# Swapping residues in an antibody against a phage HNH endonuclease

The starting design was an antibody Fv modelled against a bacteriophage HNH endonuclease, with its heavy-chain CDR3 loop lying along a target strand.

Target: MTTEEVIEAIKTNKKYKIYKSREFRTLRLQVLKTFHYECQRCKESNKITPAVLVHHVQKVTKHPELAFEEFYIDKNGIKQRNLIPLCKECHEAIHHRYGFRPNQTKSEQNFINEERW

Starting design: VH: QVQLVQSGAEVKETGESLNISCKVSGNSSDLGLISWVRQMPGNGLEWMGRIYSSNSNINYRPSFQGHVTISADKSTSTAYLQWRSLKASDTAMYYCARAEEKELTPFQILLVLDIWGQGTMVTVSS VL: EIVMTQSPLTLPVTPGAPASISCRSSQSLVNSKGYQFLDWYLQKPGQSPQLLIYLASKRASGVPDRFSGSGSGTDFTLKISRVEAEDVGVYYCMQTIGNYDFGQGTRLEIK

In silico complex, binder last:
Amino acid sequence: MTTEEVIEAIKTNKKYKIYKSREFRTLRLQVLKTFHYECQRCKESNKITPAVLVHHVQKVTKHPELAFEEFYIDKNGIKQRNLIPLCKECHEAIHHRYGFRPNQTKSEQNFINEERW
Amino acid sequence: QVQLVQSGAEVKETGESLNISCKVSGNSSDLGLISWVRQMPGNGLEWMGRIYSSNSNINYRPSFQGHVTISADKSTSTAYLQWRSLKASDTAMYYCARAEEKELTPFQILLVLDIWGQGTMVTVSS
Amino acid sequence: EIVMTQSPLTLPVTPGAPASISCRSSQSLVNSKGYQFLDWYLQKPGQSPQLLIYLASKRASGVPDRFSGSGSGTDFTLKISRVEAEDVGVYYCMQTIGNYDFGQGTRLEIK
Repeated sequence: MTTEEVIEAIKTNKKYKIYKSREFRTLRLQVLKTFHYECQRCKESNKITPAVLVHHVQKVTKHPELAFEEFYIDKNGIKQRNLIPLCKECHEAIHHRYGFRPNQTKSEQNFINEERW
Repeated sequence: QVQLVQSGAEVKETGESLNISCKVSGNSSDLGLISWVRQMPGNGLEWMGRIYSSNSNINYRPSFQGHVTISADKSTSTAYLQWRSLKASDTAMYYCARAEEKELTPFQILLVLDIWGQGTMVTVSS
Repeated sequence: EIVMTQSPLTLPVTPGAPASISCRSSQSLVNSKGYQFLDWYLQKPGQSPQLLIYLASKRASGVPDRFSGSGSGTDFTLKISRVEAEDVGVYYCMQTIGNYDFGQGTRLEIK
């Protein structure tokens, strides 16, 4: 999918087309294999939990050009991982709007979907 | 094993356009991250901007924004630095440099300008 | 833009003697994880720049161990324990925490 097609899918409330695309499914499998199918947020807490999805650190709605990018270059010129294996619970915790976590650590900054370059 | 080969020296007049090139030779199908660096006669190094070829993300030093255009052609593994209208102050040596990747963590890769082209001398007479 | 200030601008050295080059930044080059984003380059006469040191203190591949770097957020030092004739050239520091900025350069000369 091109960036224009991603933008159109977002505008028409059809974001599922991004995640169901062959390009994304191939990339998802590749990323999951690289991390041994382990949830990376759980791993930082010394827990081994199967990853069932791949999370975009840079939101596709804000950065449609990064929808199929495994990495991005931040404002400091550092290549940052954009696609991170997570379990369902950790993914929901990151996206849940009620979910202020009083003890949010700096390690969780790698998983926060808040306009990070 | 990777080399950056730049186009030859240029002698131009003010107001002329120019396109200089930086070709990555080696086994890379991806240019990676290419920076352009200017060195005016008798002066130090000045970073002009960079391109990350996989997604065409470009960053310019603000002083060069609008004066030069950085681009890349993935099919030929070539990066470009272009002027629409040269000034006498554009007389300089121009280097391209490619970042080498250094894994710091599985989430962060440091990009270090380790591979440099031979330079392209541009002389602009008024 | 981060202003990078090198001293001295010219450094005459007797062969075999130590040399020390200072680089100061107008802002901290340390990120939240403690990395110091400062690189050192050497441009030998008639050559392209070559990387010597990255992350303030790490030697690039093939760089002799007589070169060392250190830093403390805004103040950085490149040291050469015993200067050799092949070390002649201009030394540049470069910050990499933002858009890259070079220092003015330090010309190392043999007396």

Every structure and change in binding described here was computed, not measured. Numbering runs sequentially along each chain, without an antibody numbering scheme.

Heavy-chain Phe107 and Ile109 formed backbone hydrogen bonds with target Arg81 and Lys79, respectively, and Phe107 also nestled among target Gln40, Ile84 and Phe111. Target Lys79 was a hub, receiving a salt bridge from heavy-chain Glu101 and a hydrogen bond from heavy-chain Tyr52. Light-chain Phe37 rested on target Ile78.

Each round altered the best design so far, called the parent sequence.

## 1. Heavy-chain R50Q

R50Q was predicted to weaken binding greatly and was dropped. Heavy-chain Arg50, in CDR2, had only grazed target Ile73, Asp74 and Gly77, yet the glutamine variant could not be placed reliably on the target. A positive charge near Asp74 may have mattered, but such faint contacts did not explain so large a loss.

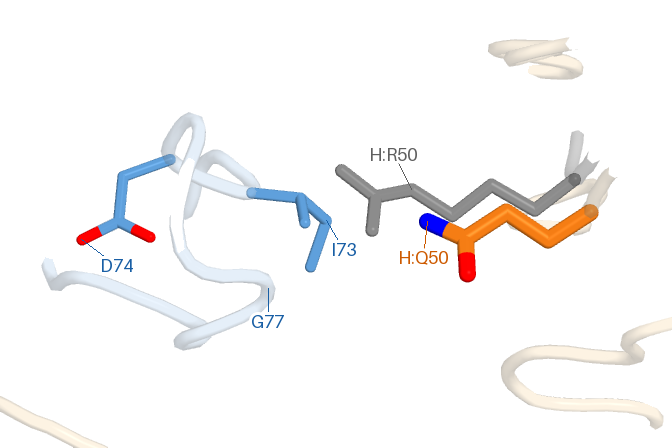
Heavy-chain R50Q near target Ile73, Asp74 and Gly77, with the old side chain gray, the new one orange and target residues blue. Here and below, any dashes link polar atoms that lie close in one sampled model; the text goes by what most predictions agree on, which may be fewer bonds.

## 2. Heavy-chain L111F

The model suggested that L111F left affinity far higher, and it entered the parent sequence. In CDR3, leucine had touched only target Lys79, whereas phenylalanine also reached Ile73. Elsewhere, heavy-chain Gln108 gained a hydrogen bond to target Gln80, while light-chain Ile97 and Gly98 engaged target Asn76 through packing and a backbone hydrogen bond. The benefit may have come from this wider settling as much as from the ring.

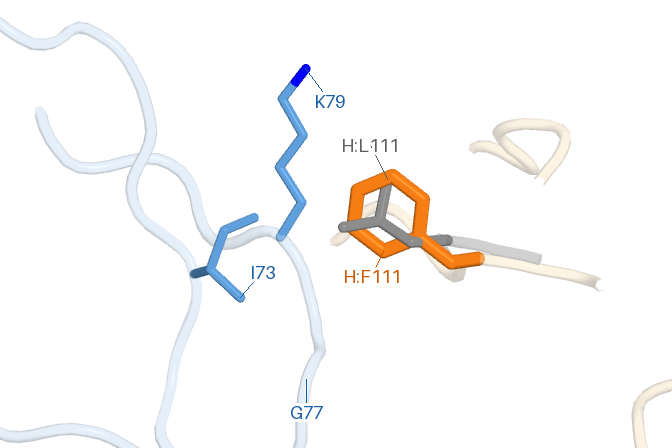
Heavy-chain L111F with target Ile73, Gly77 and Lys79.

## 3. Heavy-chain E103P/I109W

Bearing E103P/I109W, the antibody was predicted to bind more strongly, and both CDR3 swaps were kept. Heavy-chain position 103 made no lasting contact before or after. Heavy-chain Trp109 preserved isoleucine's contacts with target Phe71 and Lys79 and extended to Arg81. Heavy-chain Glu101 and Leu104 gained packing against target Lys79 and Ile78, while heavy-chain Pro106 let go of target Phe35 and Arg81. Either a broader ring or a stiffer loop could have helped; the round did not separate them.

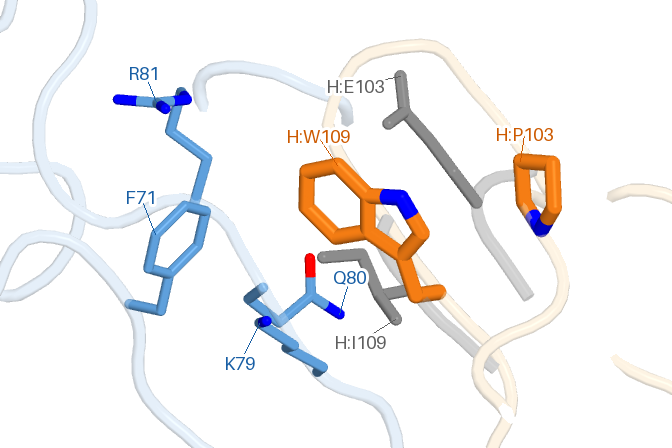
Heavy-chain E103P/I109W with target Phe71, Lys79, Gln80 and Arg81.

## 4. Heavy-chain L104V

Once L104V was introduced, the modelled interaction weakened, so leucine stayed. Valine lost this CDR3 position's contact with target Ile78, and heavy-chain Trp109 slipped off target Arg81. Both side chains are hydrophobic, but valine was probably too short to span the gap.

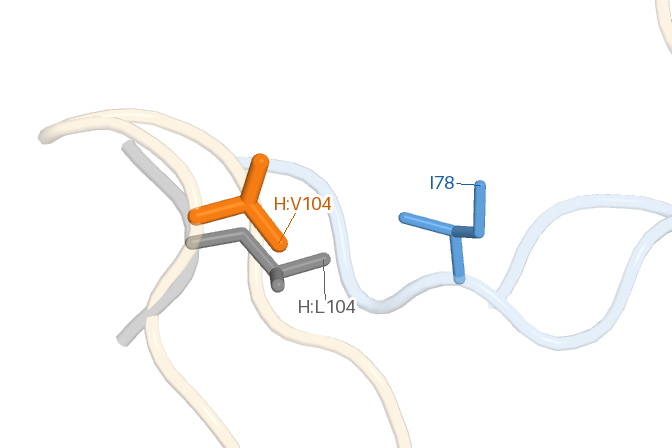
Heavy-chain L104V with target Ile78.

## 5. Light-chain I97V/G98F

Compared with the parent sequence, I97V/G98F produced looser predicted binding and was discarded. This CDR3 pair lost its packing and backbone hydrogen bond with target Asn76, leaving only glancing contact, and heavy-chain Phe107 lost target Ile84. Valine's shorter reach or the loss of glycine's flexibility could have been responsible.

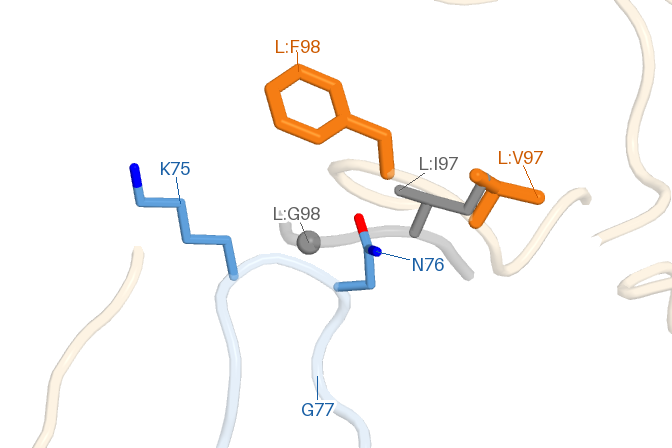
Light-chain I97V/G98F with target Lys75, Asn76 and Gly77.

## 6. Heavy-chain P106R

The prediction was that P106R strengthened binding, and it was carried forward. The CDR3 proline no longer had a stable partner. Arginine hydrogen-bonded to both the backbone and side chain of target Gln40 and formed a salt bridge with Glu44. Its length and positive charge apparently suited these polar residues, one helical turn apart.

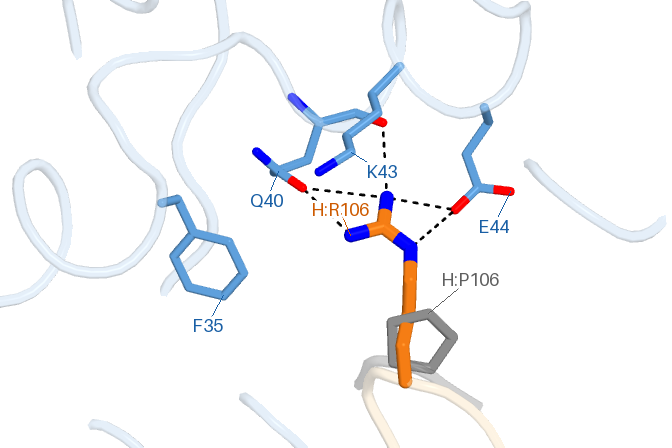
Heavy-chain P106R with target Phe35, Gln40, Lys43 and Glu44.

## 7. Light-chain I97Y

According to the model, I97Y left affinity lower, and it was set aside. In the parent sequence, isoleucine lay against target Asn76 and Trp117. Tyrosine traded that packing for a backbone hydrogen bond to Asn76. Light-chain Gly98 lost its own bond to that residue, and light-chain Asn31 and Phe37 parted from target Trp117. The bulkier ring may have displaced its neighbours.

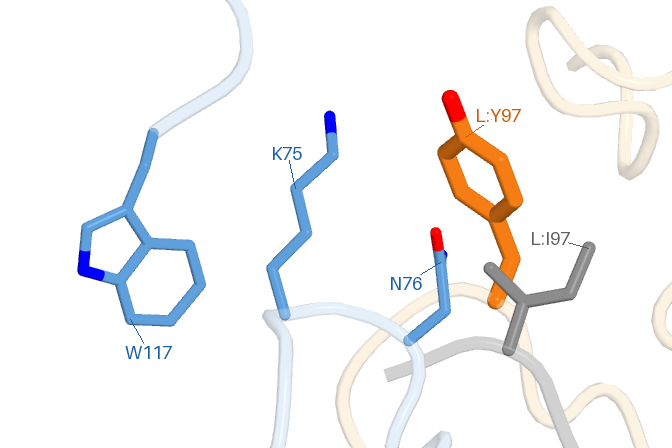
Light-chain I97Y with target Lys75, Asn76 and Trp117.

## 8. Heavy-chain T105N

With T105N, the antibody was expected to bind about as strongly as before, so threonine remained. Neither residue held a contact from this CDR3 position. Heavy-chain Arg106 lost its bond to the backbone of target Gln40, apparently at little cost.

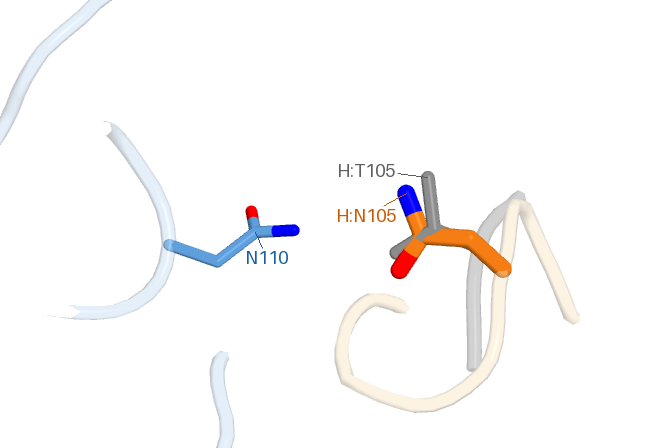
Heavy-chain T105N with target Asn110.

## 9. Heavy-chain S29T

After S29T, the computed interaction persisted essentially unaltered, and the parent sequence stood. This CDR1 position had no stable target contact with either residue, so the added methyl group presumably had nothing to press against.

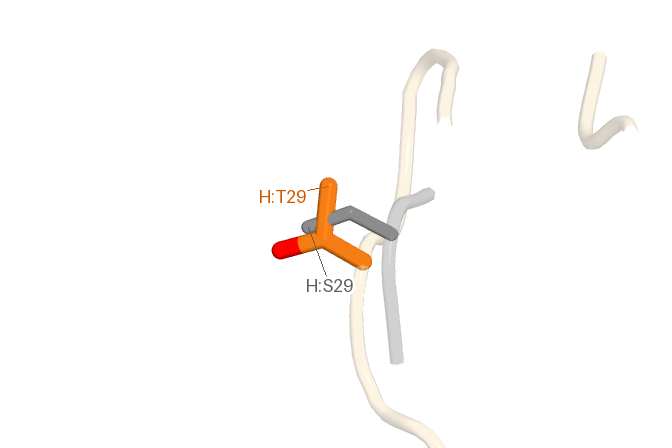
Heavy-chain S29T, with no target residue close enough to draw.

## 10. Heavy-chain W109E

Relative to the parent sequence, W109E gave looser predicted binding and was rejected. Glutamate kept the backbone hydrogen bond with target Lys79 but lost the packing against Phe71 and Lys79, and formed no salt bridge. A new contact between heavy-chain Gln108 and target Ile78 did not compensate. The site seemed to prefer a nonpolar surface, even beside a lysine.

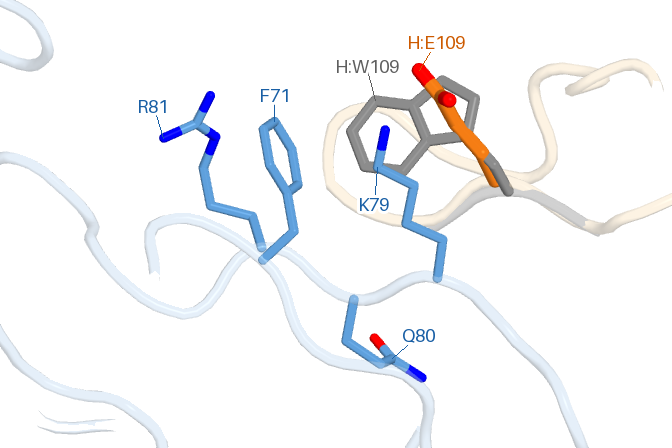
Heavy-chain W109E with target Phe71, Lys79, Gln80 and Arg81.

## 11. Heavy-chain F111N

F111N was predicted to leave binding roughly unchanged and was not adopted. Asparagine gave up packing against target Ile73 and Lys79 but hydrogen-bonded to the backbone of Gly77, while heavy-chain Leu33 picked up target Ile73. These gains may have offset the missing ring.

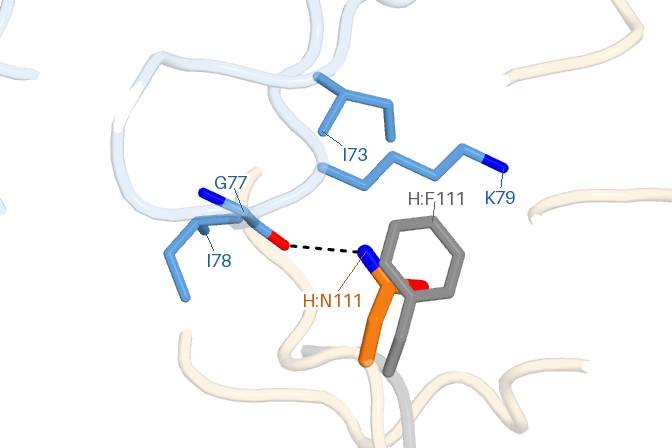
Heavy-chain F111N with target Ile73, Gly77, Ile78 and Lys79.

## 12. Heavy-chain Y52Q

The model suggested that Y52Q left affinity about where it was, and tyrosine was retained. From CDR2, glutamine still leaned on target Ile73 but lacked the hydrogen bond to Lys79. That bond therefore seemed dispensable, perhaps because the lysine had other partners.

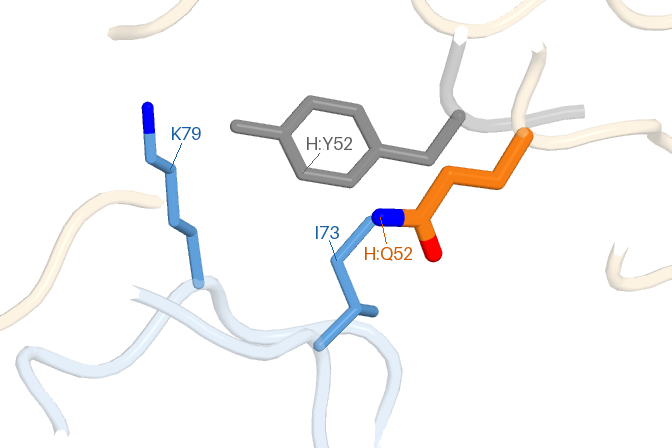
Heavy-chain Y52Q with target Ile73 and Lys79.

## 13. Light-chain N31M

Carrying N31M, the antibody bound with much the same predicted strength, so the swap was not kept. This CDR1 position switched its contact from target Trp117 to Asn76, and light-chain Phe37 and Ile97 also left that tryptophan. Packing against target Trp117 probably contributed little.

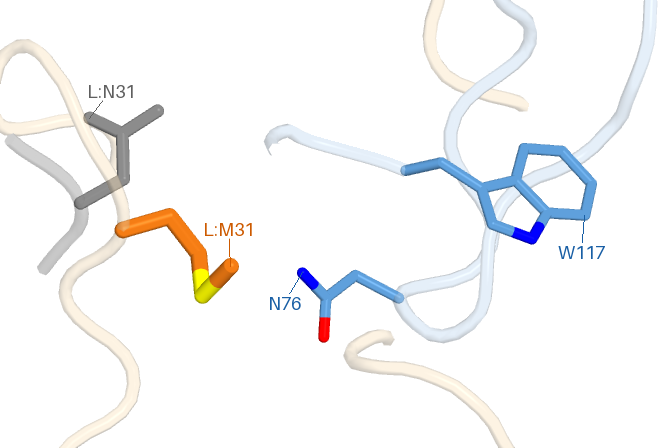
Light-chain N31M with target Asn76 and Trp117.

## 14. Heavy-chain F107S and light-chain I97M

Once F107S/I97M was introduced, the modelled interaction weakened sharply, and both swaps were dropped. Heavy-chain Phe107 had sat among target Phe35, Gln40, Arg81, Ile84, Asn110 and Phe111; serine kept only the backbone bond with Arg81. Heavy-chain Arg106 also lost its hydrogen bonds and salt bridge. Light-chain Met97 merely brushed target Asn76 and missed Trp117. Emptying the largely hydrophobic pocket was the likeliest cause, though neither swap was tested alone.

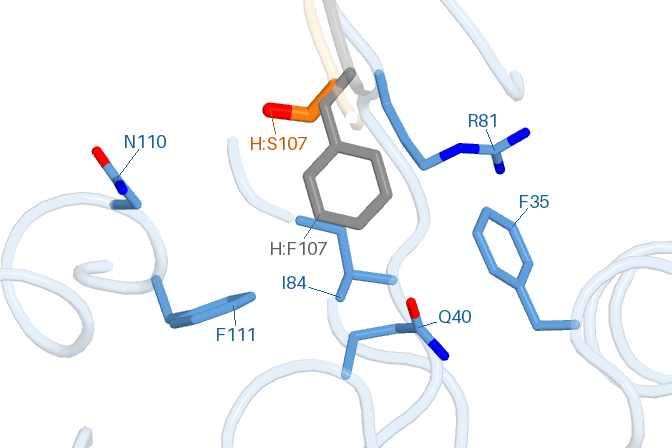
Heavy-chain F107S with target Phe35, Gln40, Arg81, Ile84, Asn110 and Phe111.

## 15. Heavy-chain F111G and light-chain N31D

Set against the parent sequence, F111G/N31D produced roughly equivalent predicted binding and was not taken up. Neither new residue held a contact, and light-chain packing against target Trp117 disappeared. Heavy-chain Leu33 again met target Ile73, possibly compensating. The contacts did not fully explain why glycine could match phenylalanine here when leucine had fared far worse in an earlier background.

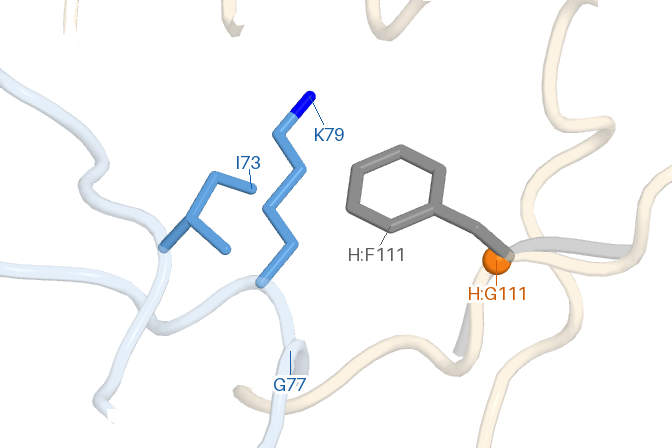
Heavy-chain F111G with target Ile73, Gly77 and Lys79.

## The resulting design

The best design dated from round 6. It carried heavy-chain E103P/P106R/I109W/F111 substitutions in CDR3, the last arising from L111F, and was predicted to bind far more strongly than the start, with a confidently modelled interface.

Final design: VH: QVQLVQSGAEVKETGESLNISCKVSGNSSDLGLISWVRQMPGNGLEWMGRIYSSNSNINYRPSFQGHVTISADKSTSTAYLQWRSLKASDTAMYYCARAEEKPLTRFQWLFVLDIWGQGTMVTVSS VL: EIVMTQSPLTLPVTPGAPASISCRSSQSLVNSKGYQFLDWYLQKPGQSPQLLIYLASKRASGVPDRFSGSGSGTDFTLKISRVEAEDVGVYYCMQTIGNYDFGQGTRLEIK

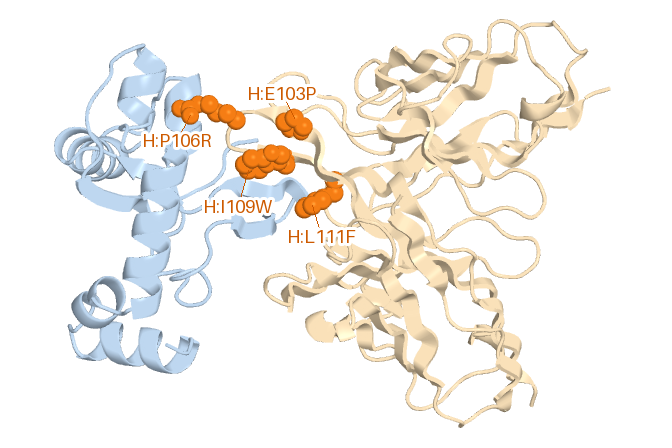
The final complex, with the target pale blue, the antibody pale orange and side chains that differ from the start as orange spheres.

## What this target wanted

The predictions favored a heavy-chain CDR3 paired backbone to backbone with target Lys79 and Arg81. Within that loop, they favored phenylalanine at 107 to fill the pocket, a large nonpolar residue at 109 against target Phe71, leucine's reach at 104, and arginine at 106 facing target Gln40 and Glu44. Heavy-chain position 111 preferred phenylalanine to leucine, yet later tolerated asparagine or, alongside a second swap, glycine. Light-chain Ile97 and Gly98 were best left against target Asn76.

Swaps at heavy-chain 29, 52 and 105 and light-chain 31 made little difference. The predictions argued against glutamine in place of heavy-chain Arg50, a shorter side chain at heavy-chain 104 or probably 107, an acid at heavy-chain 109, and reshaping the light-chain CDR3 contact with target Asn76.